The surface this nanobody covers on LafD, a putative flagellar protein from Yersinia, is a largely helical patch with an adjoining loop, where hydrophobic side chains lie among charged and polar ones. All structures and effects on binding described here come from computation, not experiment.

Target sequence: MSGLALIEQLNSDLSDVAEQRNWDRMPMINSHIDKLVAFLRQQYSVPPAVEQAMQQLQSRYQLVYQEALLHQMQLKESIAQLRQDQPGVAAYAAMAISAYQDMAQEEGRR

Starting nanobody: EVQLVESGGGLVQPGGSLRLSCAASGFTLSRYSMAWFRQAPGKEREFVAESKNVGTITYGASVVGRFTMSRDDSKNTVYLQMNSLRAEDTAVYYCAAVPASNLFTLKRYWGQGTLVTVSS

Here is the predicted structure of the unmutated complex.
């Protein structure tokens, strides 16, 4: 399987998301990882180089996922503060939390 | 301990049908992706079908349209309905399970296999 280039691209995408804090791109990255893993699972075995690269990707993904979770927690705290001060503004902020909760549930479902 | 036990294999004529079962114990199906693989004599074990713990069932190109995989969570069992069987479907069929808790997990638990022979 020639998946090493895709793994390298996913590592780069994860680094970009973390560096630029573009958390709205995490669902697309999760979808690509899910497809990659589904494809690899259709093979009885994978080359050791691919296996090693997947372990490295997993490590990077976990770090970025933890940063995304911290961001989600900070948003929830900010919305709680806005509800105390300005209830109408809190309605707009609640929509952002739904997007980040989708990212968190993608990891838990696996 | 995780165990997978396949059954339902046997001798069948070309064009016939068989239904394989895989009884799982030591875990709950809802937390696992389940798969069928097969190994013909002298060949590598090959993918047949996968049922993710939520949603999608995917089939290998050689069996799509002829085989149907299903799961019954209440019986902790997955099934493979094999229709329009051909001589090239002759193989030992293996059930496999992967925990869904890790997006990156590739390693599987395996059953012992059940033999399907398609011969006229």
């Amino acid at each position: 399987m020639s998946g090493l280039a895709l793994i390298e691209q996913l590592n780069s995408d994860l680094s970009d998301v973390a560096e630029q804090r573009n958390w709205d791109r995490m669902p697309m990255i999760n979808s690509h990882i899910d497809k990659l893993v589904a494809f690899l699972r259709q093979q009885y075995s994978v080359p050791p180089a691919v296996e090693q690269a997947m372990q490295q990707l997993q490590s990077r993904y976990q770090l970025v996922y933890q940063e995304a979770l911290l961001h989600q927690m900070q948003l929830k705290e900010s919305i709680a503060q806005l509800r105390q001060d300005q209830p109408g503004v809190a309605a707009y902020a609640a929509m952002a939390i739904s997007a980040y909760q989708d990212m968190a549930q993608e990891e838990g479902r696996r | 301990e995780v165990q997978l036990v396949e059954s339902g294999g046997g001798l069948v004529q070309p064009g016939g049908s068989l239904r394989l079962s895989c009884a799982a114990s030591g875990f709950t199906l809802s937390r696992y992706s389940m798969a069928w693989f097969r190994q013909a004599p002298g060949k590598e074990r090959e993918f047949v079908a996968e049922s993710k713990n939520v949603g999608t069932i995917t089939y290998g190109a050689s069996v799509v349209g002829r085989f149907t995989m299903s799961r019954d969570d209440s019986k902790n069992t997955v099934y493979l309905q094999m229709n329009s069987l051909r001589a090239e479907d002759t193989a030992v069929y293996y059930c496999a399970a992967v925990p869904a808790s890790n997006l990156f997990t590739l390693k599987r638990y395996w059953g012992q296999g059940t033999l399907v022979t398609v011969s006229s």

Residues are numbered sequentially along each chain, without an antibody numbering scheme. At the start, the binder's CDR3 lays L103, F104 and L106 against the helical patch, while its framework residues F37, R45, F47 and W110 meet target Q42 and Y44. Each mutant is made from, and compared with, the best design so far, called the reference.

What is the verdict on L106Y? Beneficial, by prediction. In CDR3, leucine touches only target L40, whereas tyrosine also reaches R41, V46 and M54, and binder K107 gains a salt bridge with target E51. The broad ring probably covers this mostly hydrophobic spot more fully. This mutant becomes the reference.

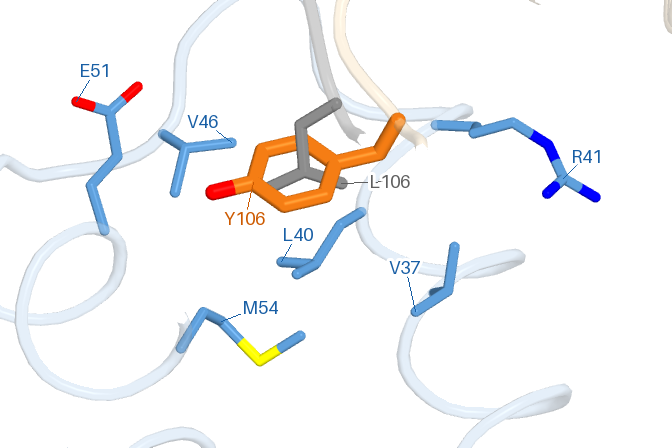
L106Y beside target L40, R41, V46 and M54, with the old side chain gray, the new one orange and target residues blue. Dashes in these pictures mark polar contacts in a single prediction; only those that persist from model to model count as bonds in the text.

Does V98W with F104W improve predicted binding? No, it makes it worse. Both sit in CDR3. W98 rests against target R41, as valine does. W104 keeps phenylalanine's partners, target I33, M54, L57, Q58 and Y61, and adds R110, but binder L103 loses target Y61. Extra bulk may displace that neighbor, though neither mutation can be singled out.

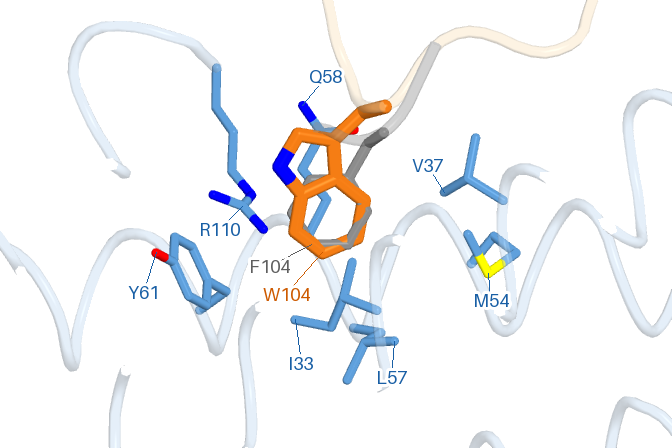
F104W among target I33, M54, L57, Q58, Y61 and R110.

Is the R108P mutant worth pursuing? Yes, it is predicted to bind better. The CDR3 arginine hydrogen-bonds to the backbone of target R41, Q43 and Y44, while proline makes no lasting contact, so the contacts do not explain the gain. Proline may stiffen the loop in a useful shape. R108P joins the reference.

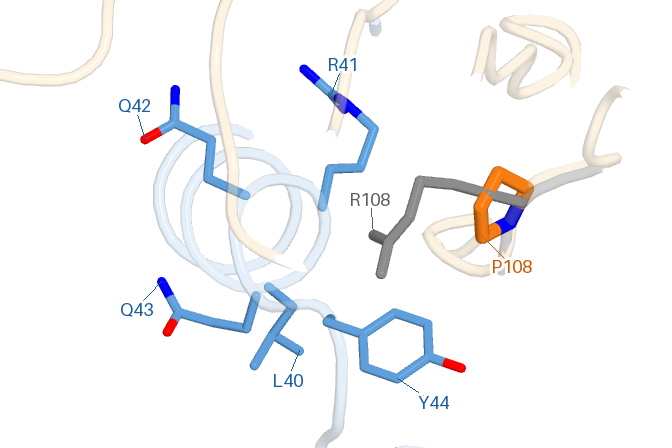
R108P near target R41, Q42, Q43 and Y44.

Does K52I compromise recognition of the target? No, predicted recognition is about the same. This CDR2 lysine holds its positive charge close to target R41, which isoleucine merely grazes. Removing a possible repulsion brings no clear benefit, so the reference keeps lysine.

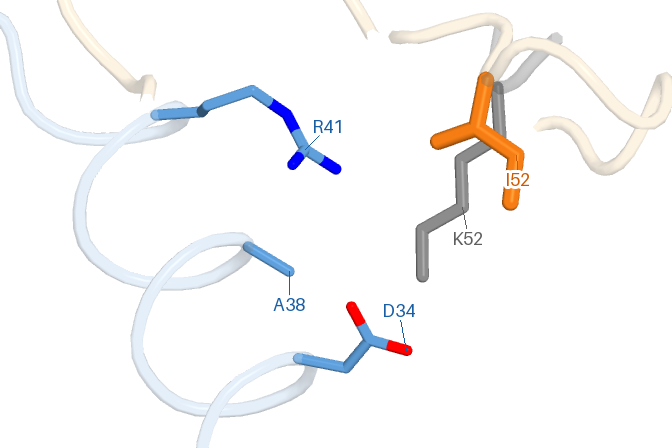
K52I near target D34, A38 and R41.

What is the expected effect of F104Y with Y106L? Binding is expected to fall sharply. In the reference, F104 nestles among target I33, M54, L57, Q58 and Y61, and Y106 covers L40, R41, V46 and M54. The mutant cannot be placed reliably on the target. Adding a hydroxyl at one hydrophobic site or removing the ring from the other could each be costly.

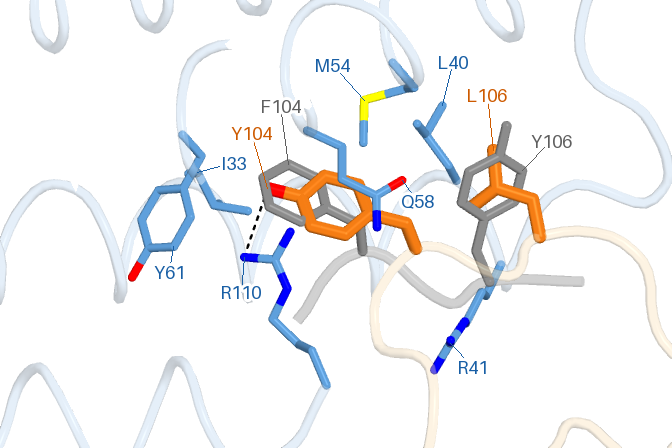
F104Y and Y106L with target I33, L40, R41, M54, Q58 and Y61.

How do N53W and F104L fare together? The prediction is strongly detrimental. N53 in CDR2 has no stable partner on the target, while F104 spans the patch from target I33 to Y61. The mutant yields no trustworthy arrangement. Leucine may be too small to replace the ring, but the new tryptophan could also be responsible.

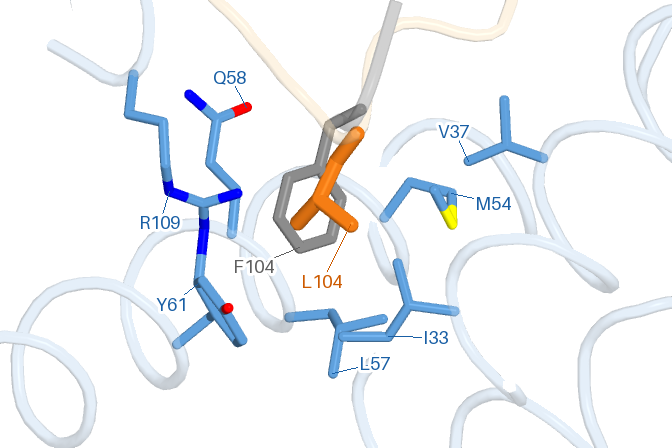
F104L among target I33, M54, L57, Q58 and Y61.

Does L103V improve predicted binding? No, it weakens it. Leucine lies against target I33, D34 and Y61, whereas valine leaves these and touches target R110. The shorter side chain probably cannot fill leucine's place on the helical surface.

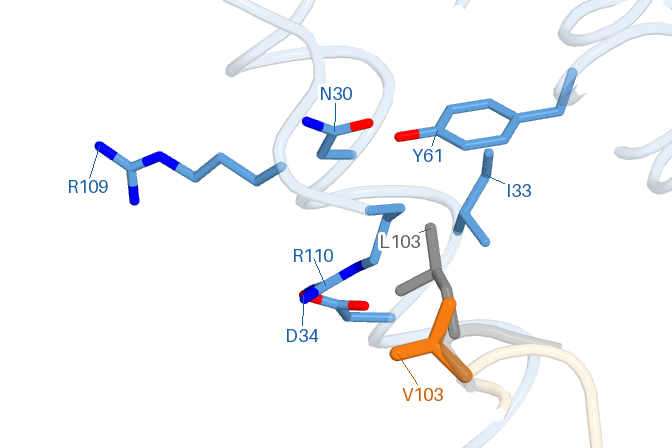
L103V with target I33, D34, Y61 and R110.

Is the I57T mutant worth pursuing? Not for binding, which is predicted to stay much the same. Neither side chain at this CDR2 position engages the target, which probably explains why a polar replacement matters little. Binder F37 loses its contact with target Y44 at no evident cost. The reference keeps isoleucine.

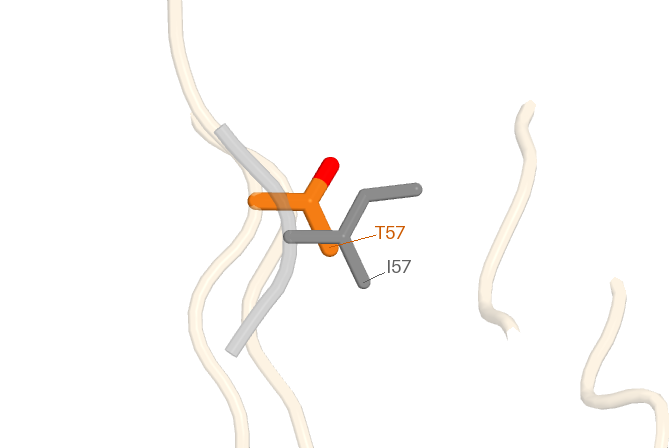
I57T, with no target residue close enough to be drawn.

Does F104R with K107T compromise recognition? Yes, severely, according to the prediction. The pair replaces the ring lying on target I33, M54, L57, Q58 and Y61 with a charged side chain, and removes the lysine that pairs with target E51. No dependable binding position emerges. Burying a charge and losing a salt bridge are both plausible causes.

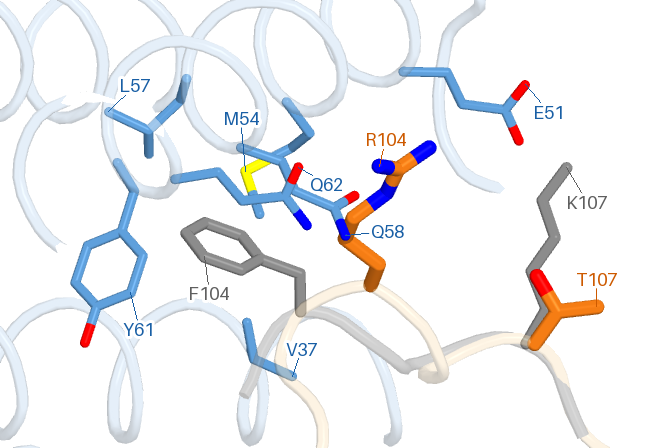
F104R and K107T laid onto the earlier design's pose, near target E51, M54, L57, Q58 and Y61.

What should we expect from A100I with F104Y? Much weaker predicted binding. A100 in CDR3 makes no regular contact, F104 occupies its hydrophobic patch, and the mutant's placement is uncertain. Both mutants carrying F104Y fare this way, suggesting that the hydroxyl suits the patch poorly, although it is not tested alone.

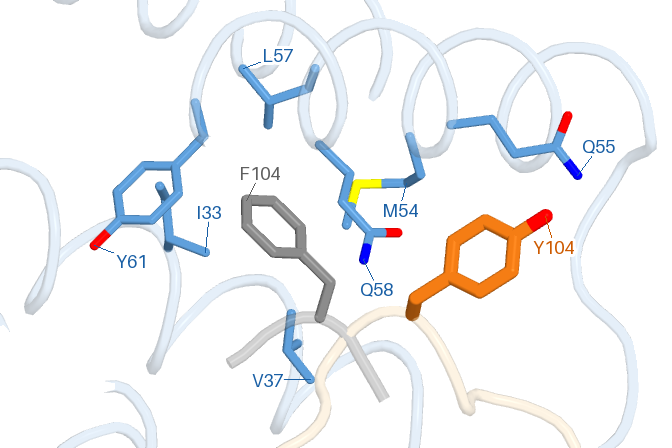
F104Y laid onto the earlier design's pose, among target I33, M54, L57, Q58 and Y61.

What is the verdict on N102L with K107R? Detrimental, as modelled. In CDR3, N102 has no consistent partner, while leucine reaches target R110. Arginine preserves the salt bridge from position 107 to target E51, but binder L103 loses target D34. The loop may shift unfavorably, and either mutation could cause that.

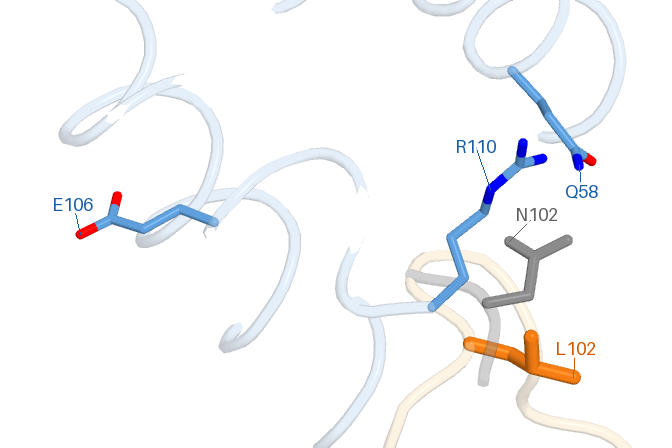
N102L near target Q58, E106 and R110.

Does S101K improve predicted binding? No, it is roughly neutral. Neither serine nor lysine at this CDR3 position holds a contact with the target, so the added charge probably stays in solvent. The reference is unchanged.

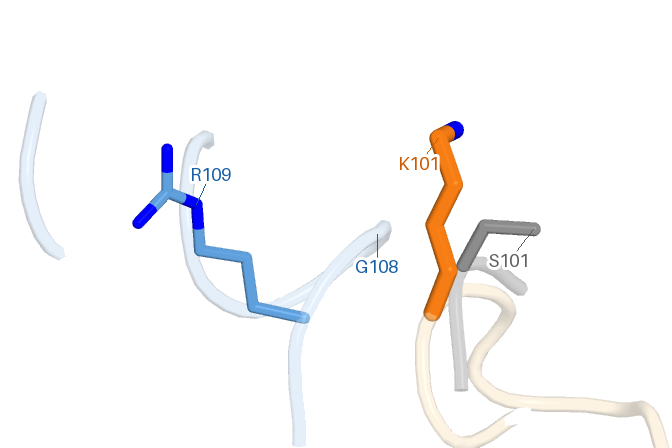
S101K near target G108 and R109.

Is the mutant combining L103A and Y106I worth pursuing? No, it is predicted to bind worse. Alanine gives up target I33, D34 and Y61 and touches R109. Isoleucine retains target L40, R41 and V46 but misses M54. Around target R41, binder T105 gains a backbone hydrogen bond and K52's like charge is no longer close, but binder E50 loses its salt bridge. The smaller side chains probably leave hydrophobic surface uncovered.

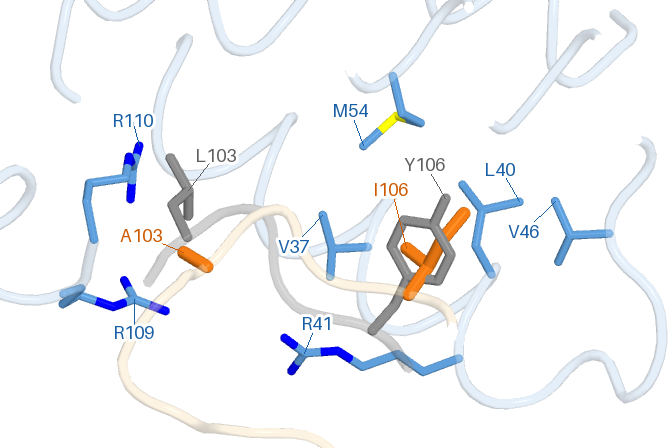
L103A and Y106I with target L40, R41, V46, M54 and R109.

Does Y106I alone compromise recognition? Yes, predicted recognition suffers greatly. Tyrosine covers target L40, R41, V46 and M54, while the isoleucine mutant finds no convincing position on the target. This supports a need for the broad ring, though the contacts do not explain why the loss is milder alongside L103A.

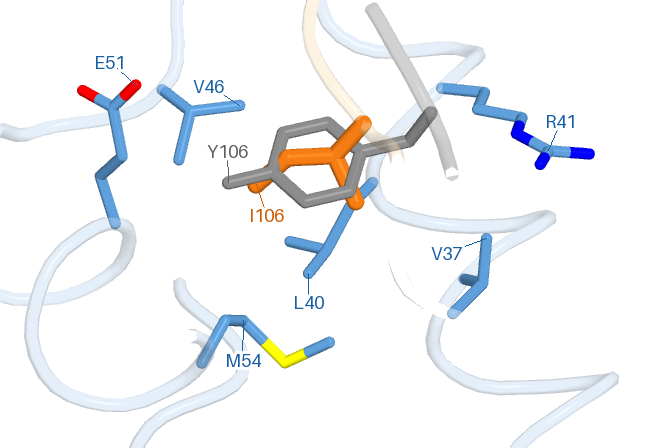
Y106I beside target L40, R41, V46 and M54.

What is the expected effect of S33R? It is expected to diminish binding. The binder's CDR1 serine only brushes target R41, whereas arginine presses against it, and binder K52 is no longer near that residue. Crowding a bulky, positive side chain against the target's arginine may outweigh the extra contact.

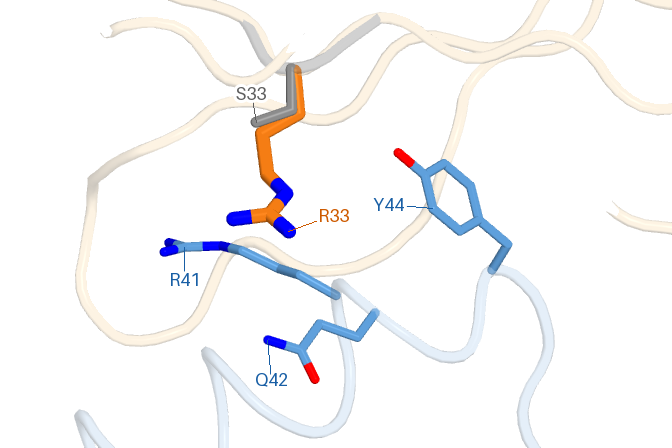
S33R near target R41, Q42 and Y44, with the old binder laid onto the new pose.

What is the verdict on L103W? Strongly detrimental, in the model. Tryptophan keeps target I33, D34 and Y61, adds N30 and R110, and hydrogen-bonds to D34. Around target R41, binder T105 gains a backbone hydrogen bond and K52 moves out of range, while binder E50 loses its salt bridge. The large ring may force a poorer overall fit despite its wider reach. With smaller residues also faring worse, leucine seems well sized for this site.

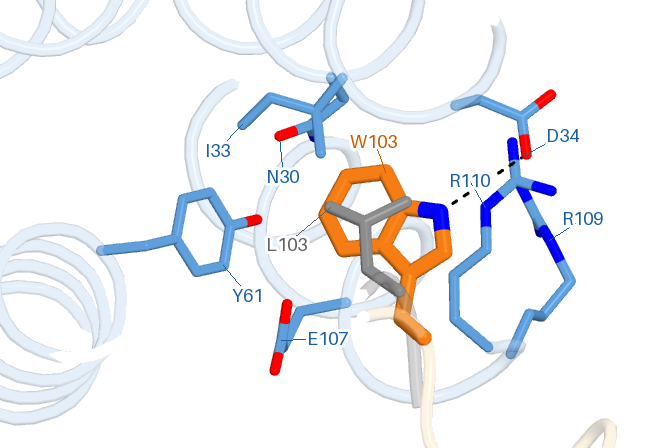
L103W among target N30, I33, D34, Y61 and R110.

Does A100L with N102S improve predicted binding? Yes. Neither original CDR3 residue has a persistent contact. L100 just skims target R41, and S102 stays unengaged, so direct contacts explain little. The pair may favor a better loop shape, but neither mutation can take the credit alone. Both are carried forward.

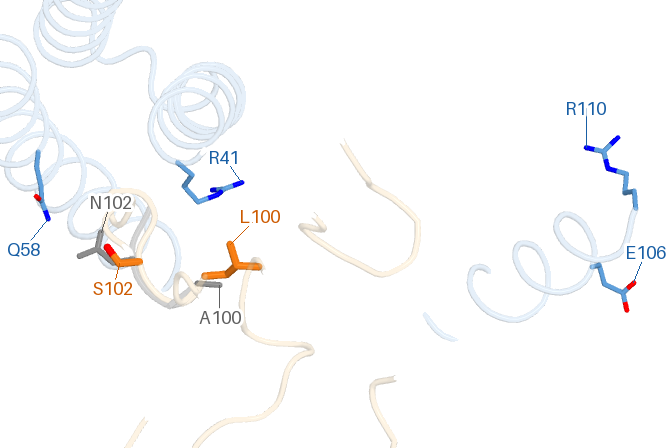
A100L and N102S near target R41, Q58, E106 and R110.

This mutant is the best design overall, combining A100L, N102S, L106Y and R108P. It is predicted to bind far better than the start, and its interface is modelled with confidence.

Final nanobody: EVQLVESGGGLVQPGGSLRLSCAASGFTLSRYSMAWFRQAPGKEREFVAESKNVGTITYGASVVGRFTMSRDDSKNTVYLQMNSLRAEDTAVYYCAAVPLSSLFTYKPYWGQGTLVTVSS

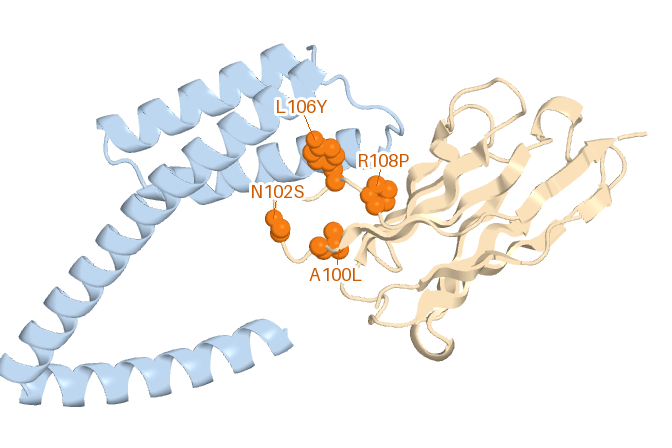
The whole final complex, with the target pale blue, the binder pale orange and side chains that differ from the start as orange spheres.

For this target, the predictions favor a closely fitted hydrophobic CDR3. They favor leucine at binder position 103 against target I33, D34 and Y61, phenylalanine at 104 among target I33, M54, L57, Q58 and Y61, and tyrosine at 106 over target L40, R41, V46 and M54. The case for F104 is less direct, since every replacement comes with another mutation. Proline at binder position 108 and the L100 and S102 pair are also favored, perhaps for shaping the loop.

Around this core, the final model pairs binder E50 with target R41, binder K52 with target D34 and binder K107 with target E51, while the framework covers target Q42, Q43 and Y44. Binder positions 52, 57 and 101 tolerate the changes tried. The predictions argue against shrinking or enlarging L103, replacing F104, swapping Y106 for an aliphatic side chain, or placing arginine at binder position 33 beside target R41. They also caution against choosing a side chain simply because it touches more of the target.